Tuning a minibinder against a Ras-like GTPase from Hexamita inflata

The starting design was a 65-residue helical minibinder that rested its first and third helices on a mostly helical face of a Ras-like GTPase superfamily protein from Hexamita inflata. All structures and outcomes here were computed, so every binding effect is a prediction rather than a measurement.

Target sequence: MKDVKQYKGVEGHKTFKVTIIGLPKSGKSTLLYQFAKLSDPFTRQPGYFETLRDERPVTLQTSGGAVNCLFIDNNINDYANARPDQWQRIIADTDCLICMCECNAASVQQAQYLIQIFRQYQNCLTLLVANKSDDYDPDQIKQGQLDGYASQVGAVGLMISAVQGLNFDHLQFIIADLLMNPRQKYGNIQAVQSMPKRAQPNRPKNLVPGGAMGGCCM

Starting binder: MKKKDEDDKEVNELLEKAIKIVQKPPDDIDEDELEELIKELKKMSEFSKIIVFLIRAIIAKKLQS

The predicted pose of the binder on its target:
Amino acid sequence: MKDVKQYKGVEGHKTFKVTIIGLPKSGKSTLLYQFAKLSDPFTRQPGYFETLRDERPVTLQTSGGAVNCLFIDNNINDYANARPDQWQRIIADTDCLICMCECNAASVQQAQYLIQIFRQYQNCLTLLVANKSDDYDPDQIKQGQLDGYASQVGAVGLMISAVQGLNFDHLQFIIADLLMNPRQKYGNIQAVQSMPKRAQPNRPKNLVPGGAMGGCCM
Amino acid sequence: MKKKDEDDKEVNELLEKAIKIVQKPPDDIDEDELEELIKELKKMSEFSKIIVFLIRAIIAKKLQS
């Protein structure tokens, strides 16, 4: 049966590239599956092999409007065999980087390195997304600790559970908000981390003068 | 200290070295040092493959400019 409509972007609107990279066991494919279900509820969860070269158009619905995104999932097999022209195309012109890790300090530190290295390729909006495991982990960090680690690398930190959908709506909101209000939010990630979007002071009118668009400091 | 923790330390040391190398201007990058780093990263883990991928993309971009 094929009465579920395929994703269609909002005509005349830019499609933002959202690149997801992640540490092993970080839940990257599960998160992409959750995003895919927004457009096609009959989407099957892909097996490990089925996520190769997967590009998923997704329209994020927010109180501020619809935001067209293209989510890029590049699993480990693509990384190992990518030619120079392929990996340039996979990560070039990224509007938002999502770096996924587990909810422990060691995994978060490795994600911080990944973000720092990625920024030598391109500065962009960056989220550090720590995915909760179903397994007990006595070294599991809390959101406040994650906020501190993320701010060290100029990223917005958010703990989620991709399997349970915990904080999935909040993640969608943050991605959309940062993409639509880049200069006000990028210039001081702390303002986003310390307040919900609804209660943020100094909401920008349209654009923020000054600062670097689409980049974080080195 | 567990074996996993010791492996994480070793990986983290290589990642710090990687950051320092890729921050250099293209003329200042020692190709022998870079090749040795990539060789060591490839031995470590699946995570290291992502890093090798990024290093190659960064270097290619620097050479195009």

Binder helix 1 ran along the target helix spanning Q109 to Q120, with D8, N12 and E16 hydrogen-bonding to target Q110, Q109 and Y113, respectively. Helix 3 laid F47, I50, I51, F53, L54 and I58 across a hydrophobic patch that included target Y79, W87, I91, L114 and I117. Farther along, binder K61 hydrogen-bonded to the backbone of target Y121.

Trial 1, E16I+L54M, ranked worse than the start. Isoleucine at 16 still touched target Y113 but could not hydrogen-bond to it. Methionine kept the leucine's contacts with target I117 and F118, while several neighbours on helix 3 lost packing. Either substitution could have been responsible.

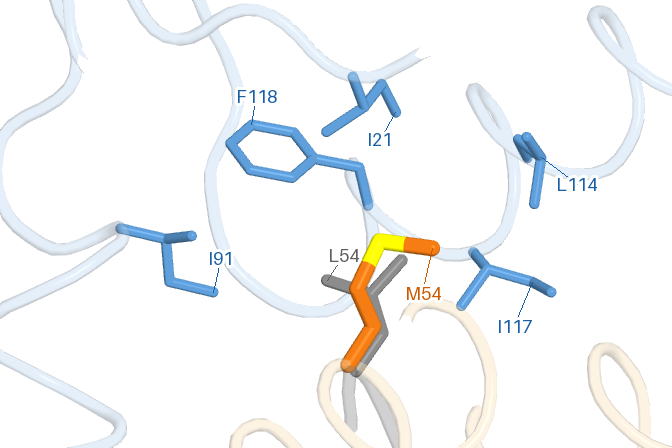
L54M near target L114, I117 and F118, with the old side chain gray, the new one orange and target residues blue. The close-ups each come from a single predicted structure, whose polar contacts are dashed; a bond that most other predictions lack is treated as absent in the text.

Trial 2 tried E16F+E46D and also ranked worse. Phenylalanine at 16 gave up both the hydrogen bond and the packing against target Y113, finding no stable partner. Position 46 on helix 3 only grazed the target either way, so the loss at 16 seemed the likelier cause.

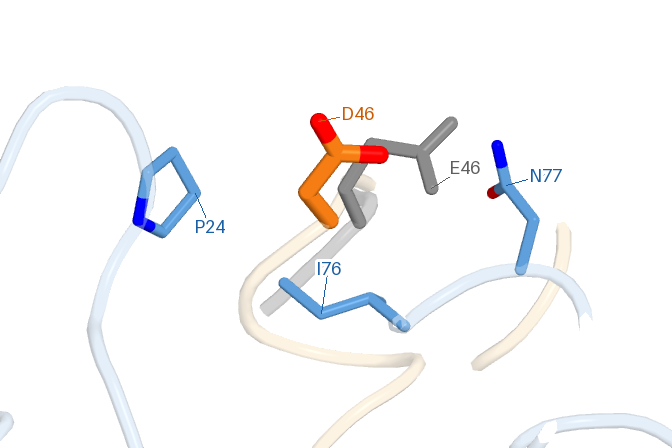
E46D beside target P24, I76 and N77.

In trial 3, D8E+I19N+A57N ranked worse. The longer acid at 8 lost the hydrogen bond to target Q110. N19 gained one to target Q116 but left Y113, and N57 on helix 3 left target W87. The new polar contact apparently did not cover the losses.

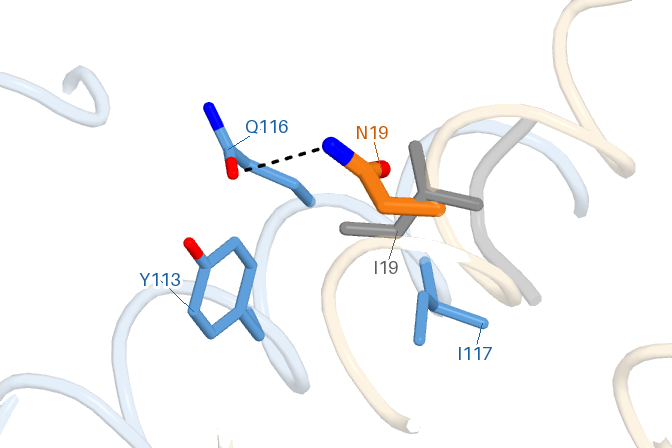
I19N with target Y113, Q116 and I117.

Trial 4, V22A+Q23E+K61M, ranked far worse. Both helix 1 positions stayed against target Q120. Methionine at 61 lay against target W87, Q88 and Y121, but without the lysine's amino group it lost the bond to the Y121 backbone. That may have mattered, though binder N12 also lost its bond to target Q109.

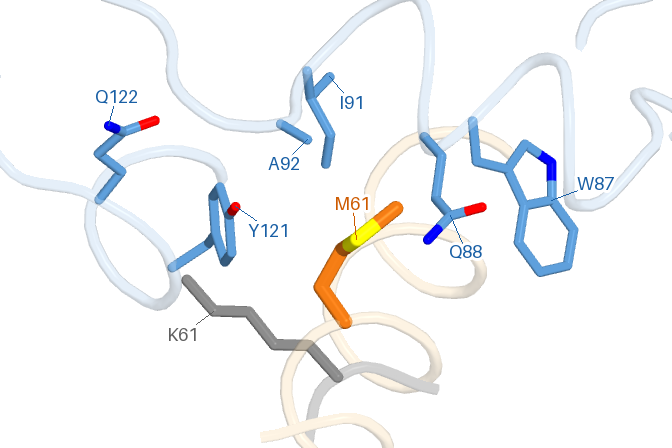
K61M among target W87, Q88, Y121 and Q122.

With L15Q+F53L+K61R, trial 5 ranked far worse too. No reliable binding pose emerged, so the new contacts could not be read. The substitutions disturbed L15 on target Y113, the F53 ring among target Y79, W87 and I91, and the K61 hydrogen bond all at once.

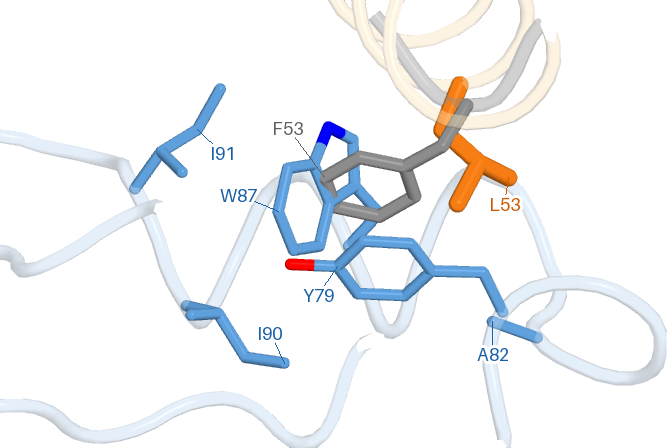
F53L with target Y79, W87, I90 and I91.

Trial 6, I58V+A60E, ranked about the same, and the start remained the working design. Valine reached the same target residues as isoleucine, I117, Q120 and Y121, suggesting that the smaller branched side chain was enough. Glutamate at 60 gave up alanine's contact with target W87 and only brushed P84.

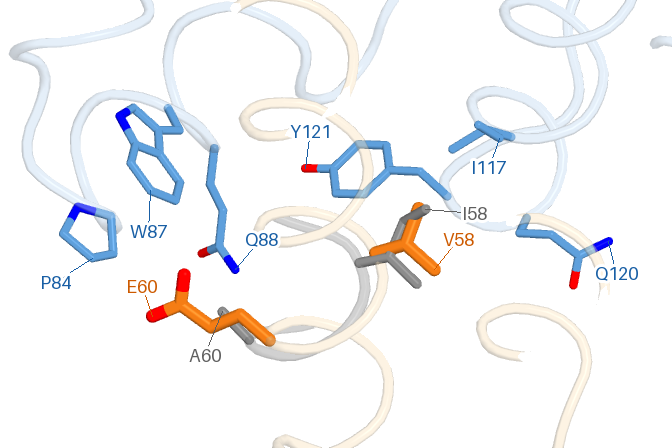
I58V and A60E near target P84, W87, I117, Q120 and Y121.

Trial 7, I19A+A57R+I58V, ranked better and became the working design. Alanine at 19 largely withdrew from target Y113, Q116 and I117, while binder V22 gained contact with I117 and L15 with target Q110. R57 packed against target Y121, and V58 kept its partners. Less bulk may have let the helices settle differently, but no single substitution could be credited. The D8 and E16 hydrogen bonds disappeared, so neither looked essential.

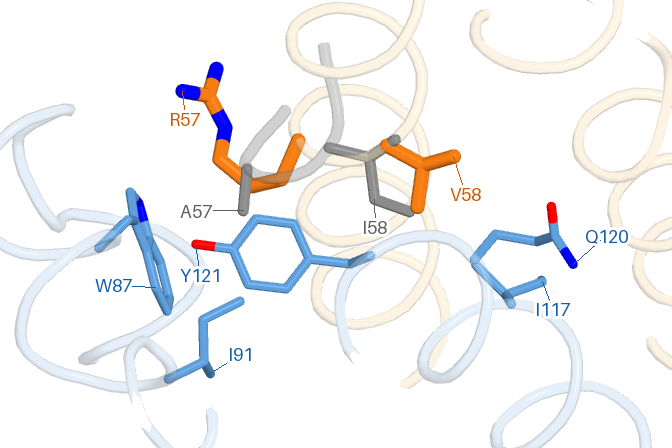
I58V and A57R with target W87, I91, I117, Q120 and Y121.

Trial 8 made only I55T, which ranked far worse than the working design. Both side chains at this helix 3 position just skimmed target I117, and binder I51 lost target L114 as L15 picked it up. Such small shifts hardly explained the drop. Possibly the smaller, more polar threonine weakened the binder's own hydrophobic packing.

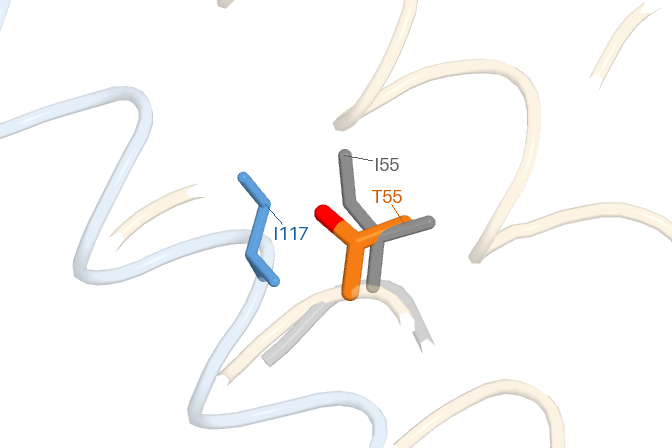
I55T next to target I117.

Trial 9, E31F alone, ranked better and was carried forward. This helix 2 position had no lasting contact with the target before or after. Elsewhere, binder R57 gained target Q88 and F53 lost target I91. The benefit was presumably indirect, and the contacts did not explain it.

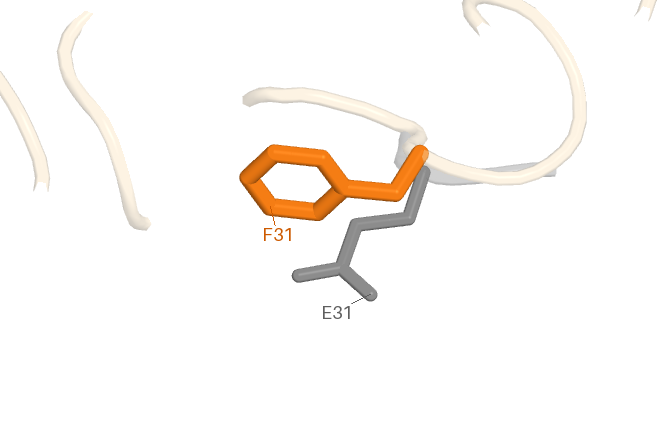
E31F, with no target residue close enough to draw.

For trial 10, V22I+F53G ranked worse. Isoleucine at 22 added target Q120 to the existing I117 contact. Glycine removed a ring that by then packed only against target W87, and binder L15 lost target Q110. The cost could not be assigned to either substitution.

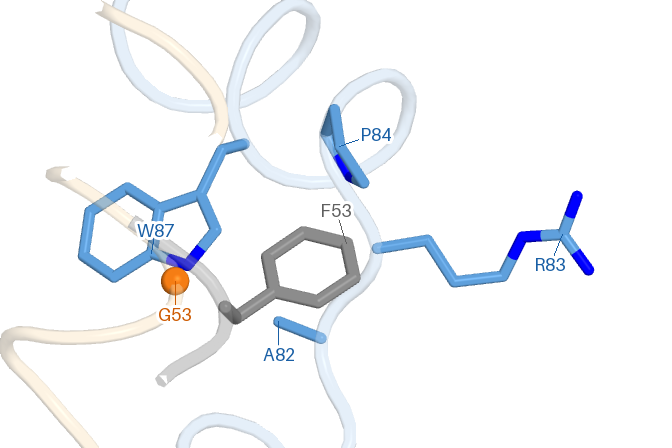
F53G near target A82, R83, P84 and W87.

Trial 11 combined F53L+V58L and ranked far worse, with no dependable pose. F53 had rested on target W87, and V58 on target I117, Q120 and Y121. Leucine branches farther from the backbone than valine and may have fitted poorly at 58, but F53L had now appeared in two large drops and was equally suspect.

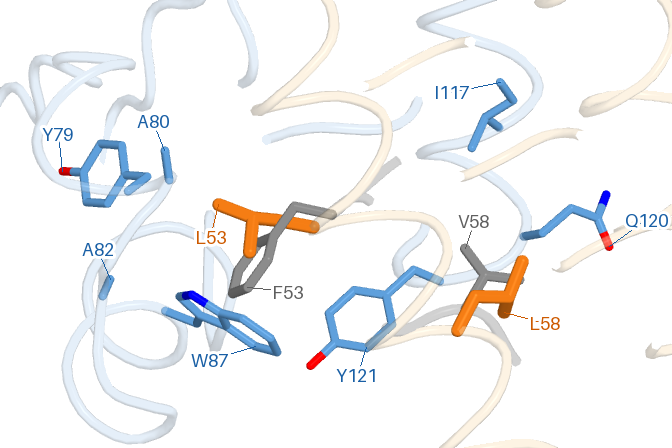
F53L and V58L with target Y79, W87, I117, Q120 and Y121.

A18L+V22F, in trial 12, ranked far worse and again left the pose uncertain. Both helix 1 positions had faced target I117, A18 only marginally. Enlarging them together plausibly crowded that spot.

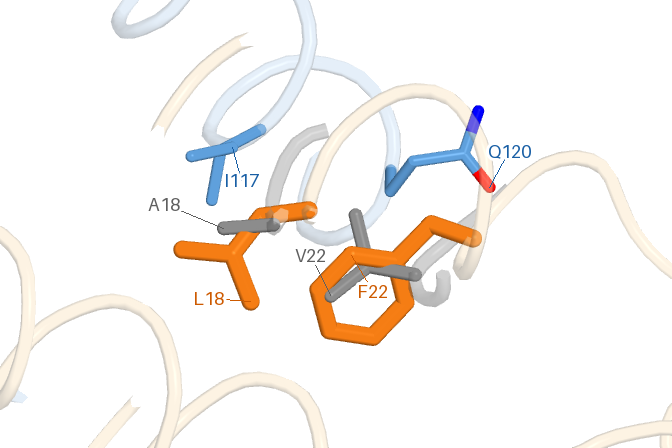
V22F and A18L laid onto the earlier design's pose, beside target I117 and Q120.

Trial 13, V11L+F53G, ranked better and became the working design. Leucine at 11 on helix 1, like valine, only brushed target Q110, and glycine at 53 again all but left target W87. Binder N12 gained packing against target Y113, although N12 and K62 lost hydrogen bonds to target Q110 and Q120. The contacts gave no clear reason for the gain. Since trial 10 shared F53G, the contrast pointed to V11L helping, V22I hurting, or both, and showed that the ring was dispensable in this context.

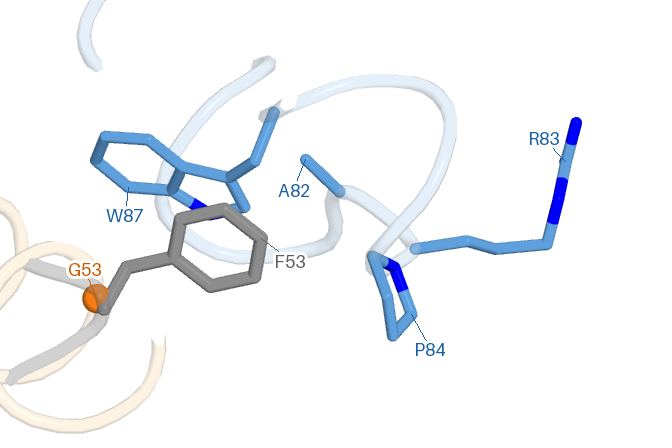
F53G with target A82, R83, P84 and W87.

Trial 14, P26S, ranked about the same and was not kept. Neither residue at this binder loop position engaged the target, and the loop seemed to tolerate losing proline's rigidity.

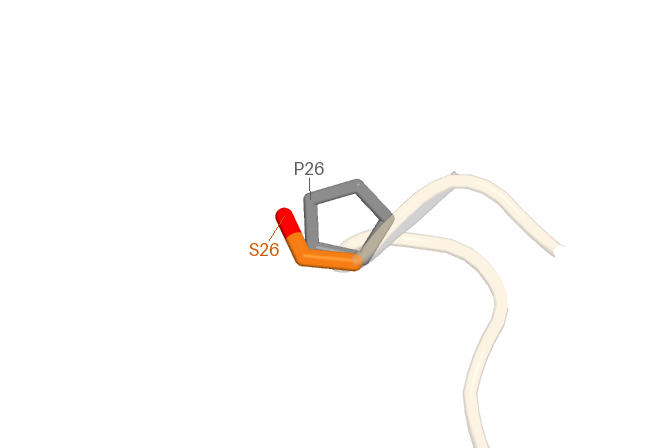
P26S, with no target residue near enough to show.

In trial 15, E40Q+K61L ranked worse. Position 40 on helix 2 stayed clear of the target. Leucine at 61 kept the packing against target Y121 but lost the backbone hydrogen bond, as methionine had. A new bond from binder R57 to target Q88 apparently did not compensate.

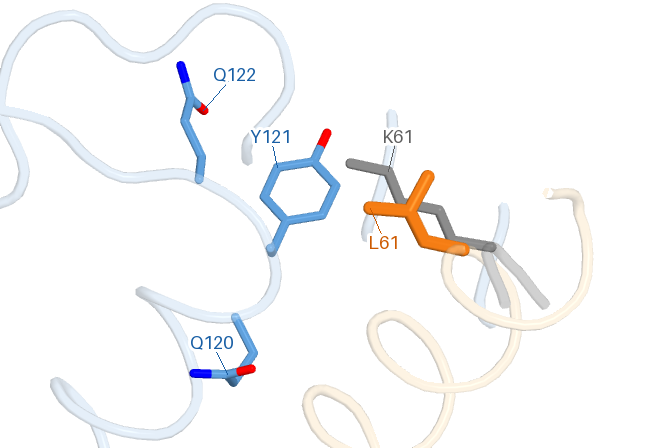
K61L beside target Q120, Y121 and Q122.

Trial 16, L15D+E46Q+I55R, ranked far worse and produced no trustworthy pose. L15 had packed against target Q110 and Y113, and I55 by then against target I117, while E46 only grazed target P24. Putting charges at the two hydrophobic positions was the likely problem, since burying a charge is costly.

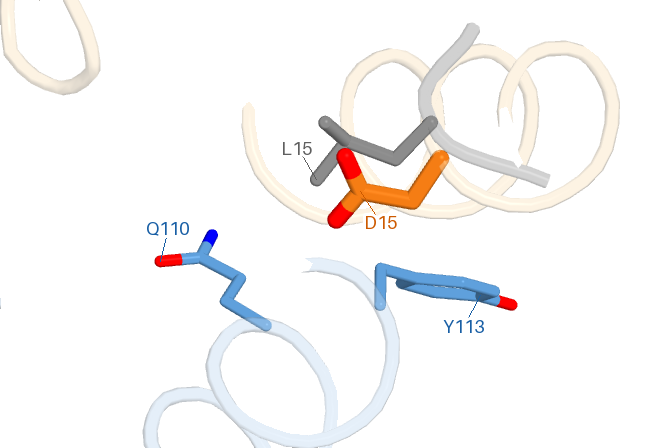
L15D laid onto the earlier design's pose, with target Q110 and Y113.

The best design overall came from trial 13 and carried V11L+I19A+E31F+F53G+A57R+I58V. It ranked far better than the start and had a confidently predicted interface.

Final binder: MKKKDEDDKELNELLEKAAKIVQKPPDDIDFDELEELIKELKKMSEFSKIIVGLIRRVIAKKLQS

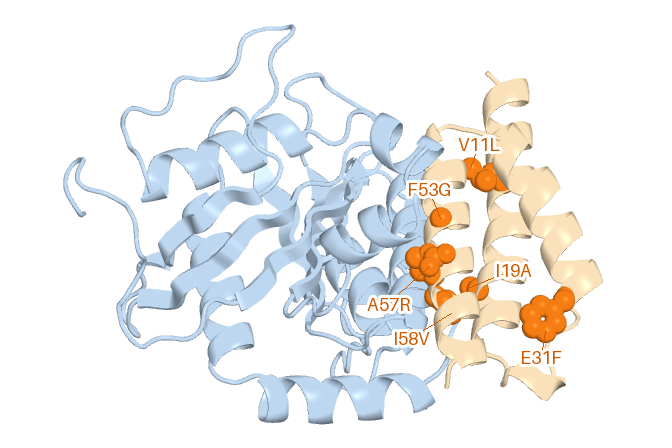
The whole final complex, with the target pale blue, the binder pale orange and side chains that differ from the start as orange spheres.

For this target, the predictions favored a hydrophobic face on binder helix 3. F47 covered target L23, P24 and L114, I50 met target Y79, and I51, L54 and I55 covered the patch formed by target W87, I91, L114 and I117. I55 had the most direct evidence, since threonine alone caused a large drop. Valine sufficed at 58, against target I117, Q120 and Y121. At the edge, they favored long side chains with charged tips: R57 lying along target W87 and Y121, and K61 bonding to the Y121 backbone.

On helix 1, the favored arrangement had N12 hydrogen-bonding to target Q109, L15 and E16 against target Y113, and compact A18, A19 and V22 near target I117. The best design also had L11, G53 and F31, although only F31 was tested alone.

The predictions argued against polar or charged residues at 15 and 55, extra bulk at 18 and 22, hydrophobic replacements for E16, leucine at 53, and replacing K61. Apart from I55T, those warnings came from combined substitutions, so they were less certain.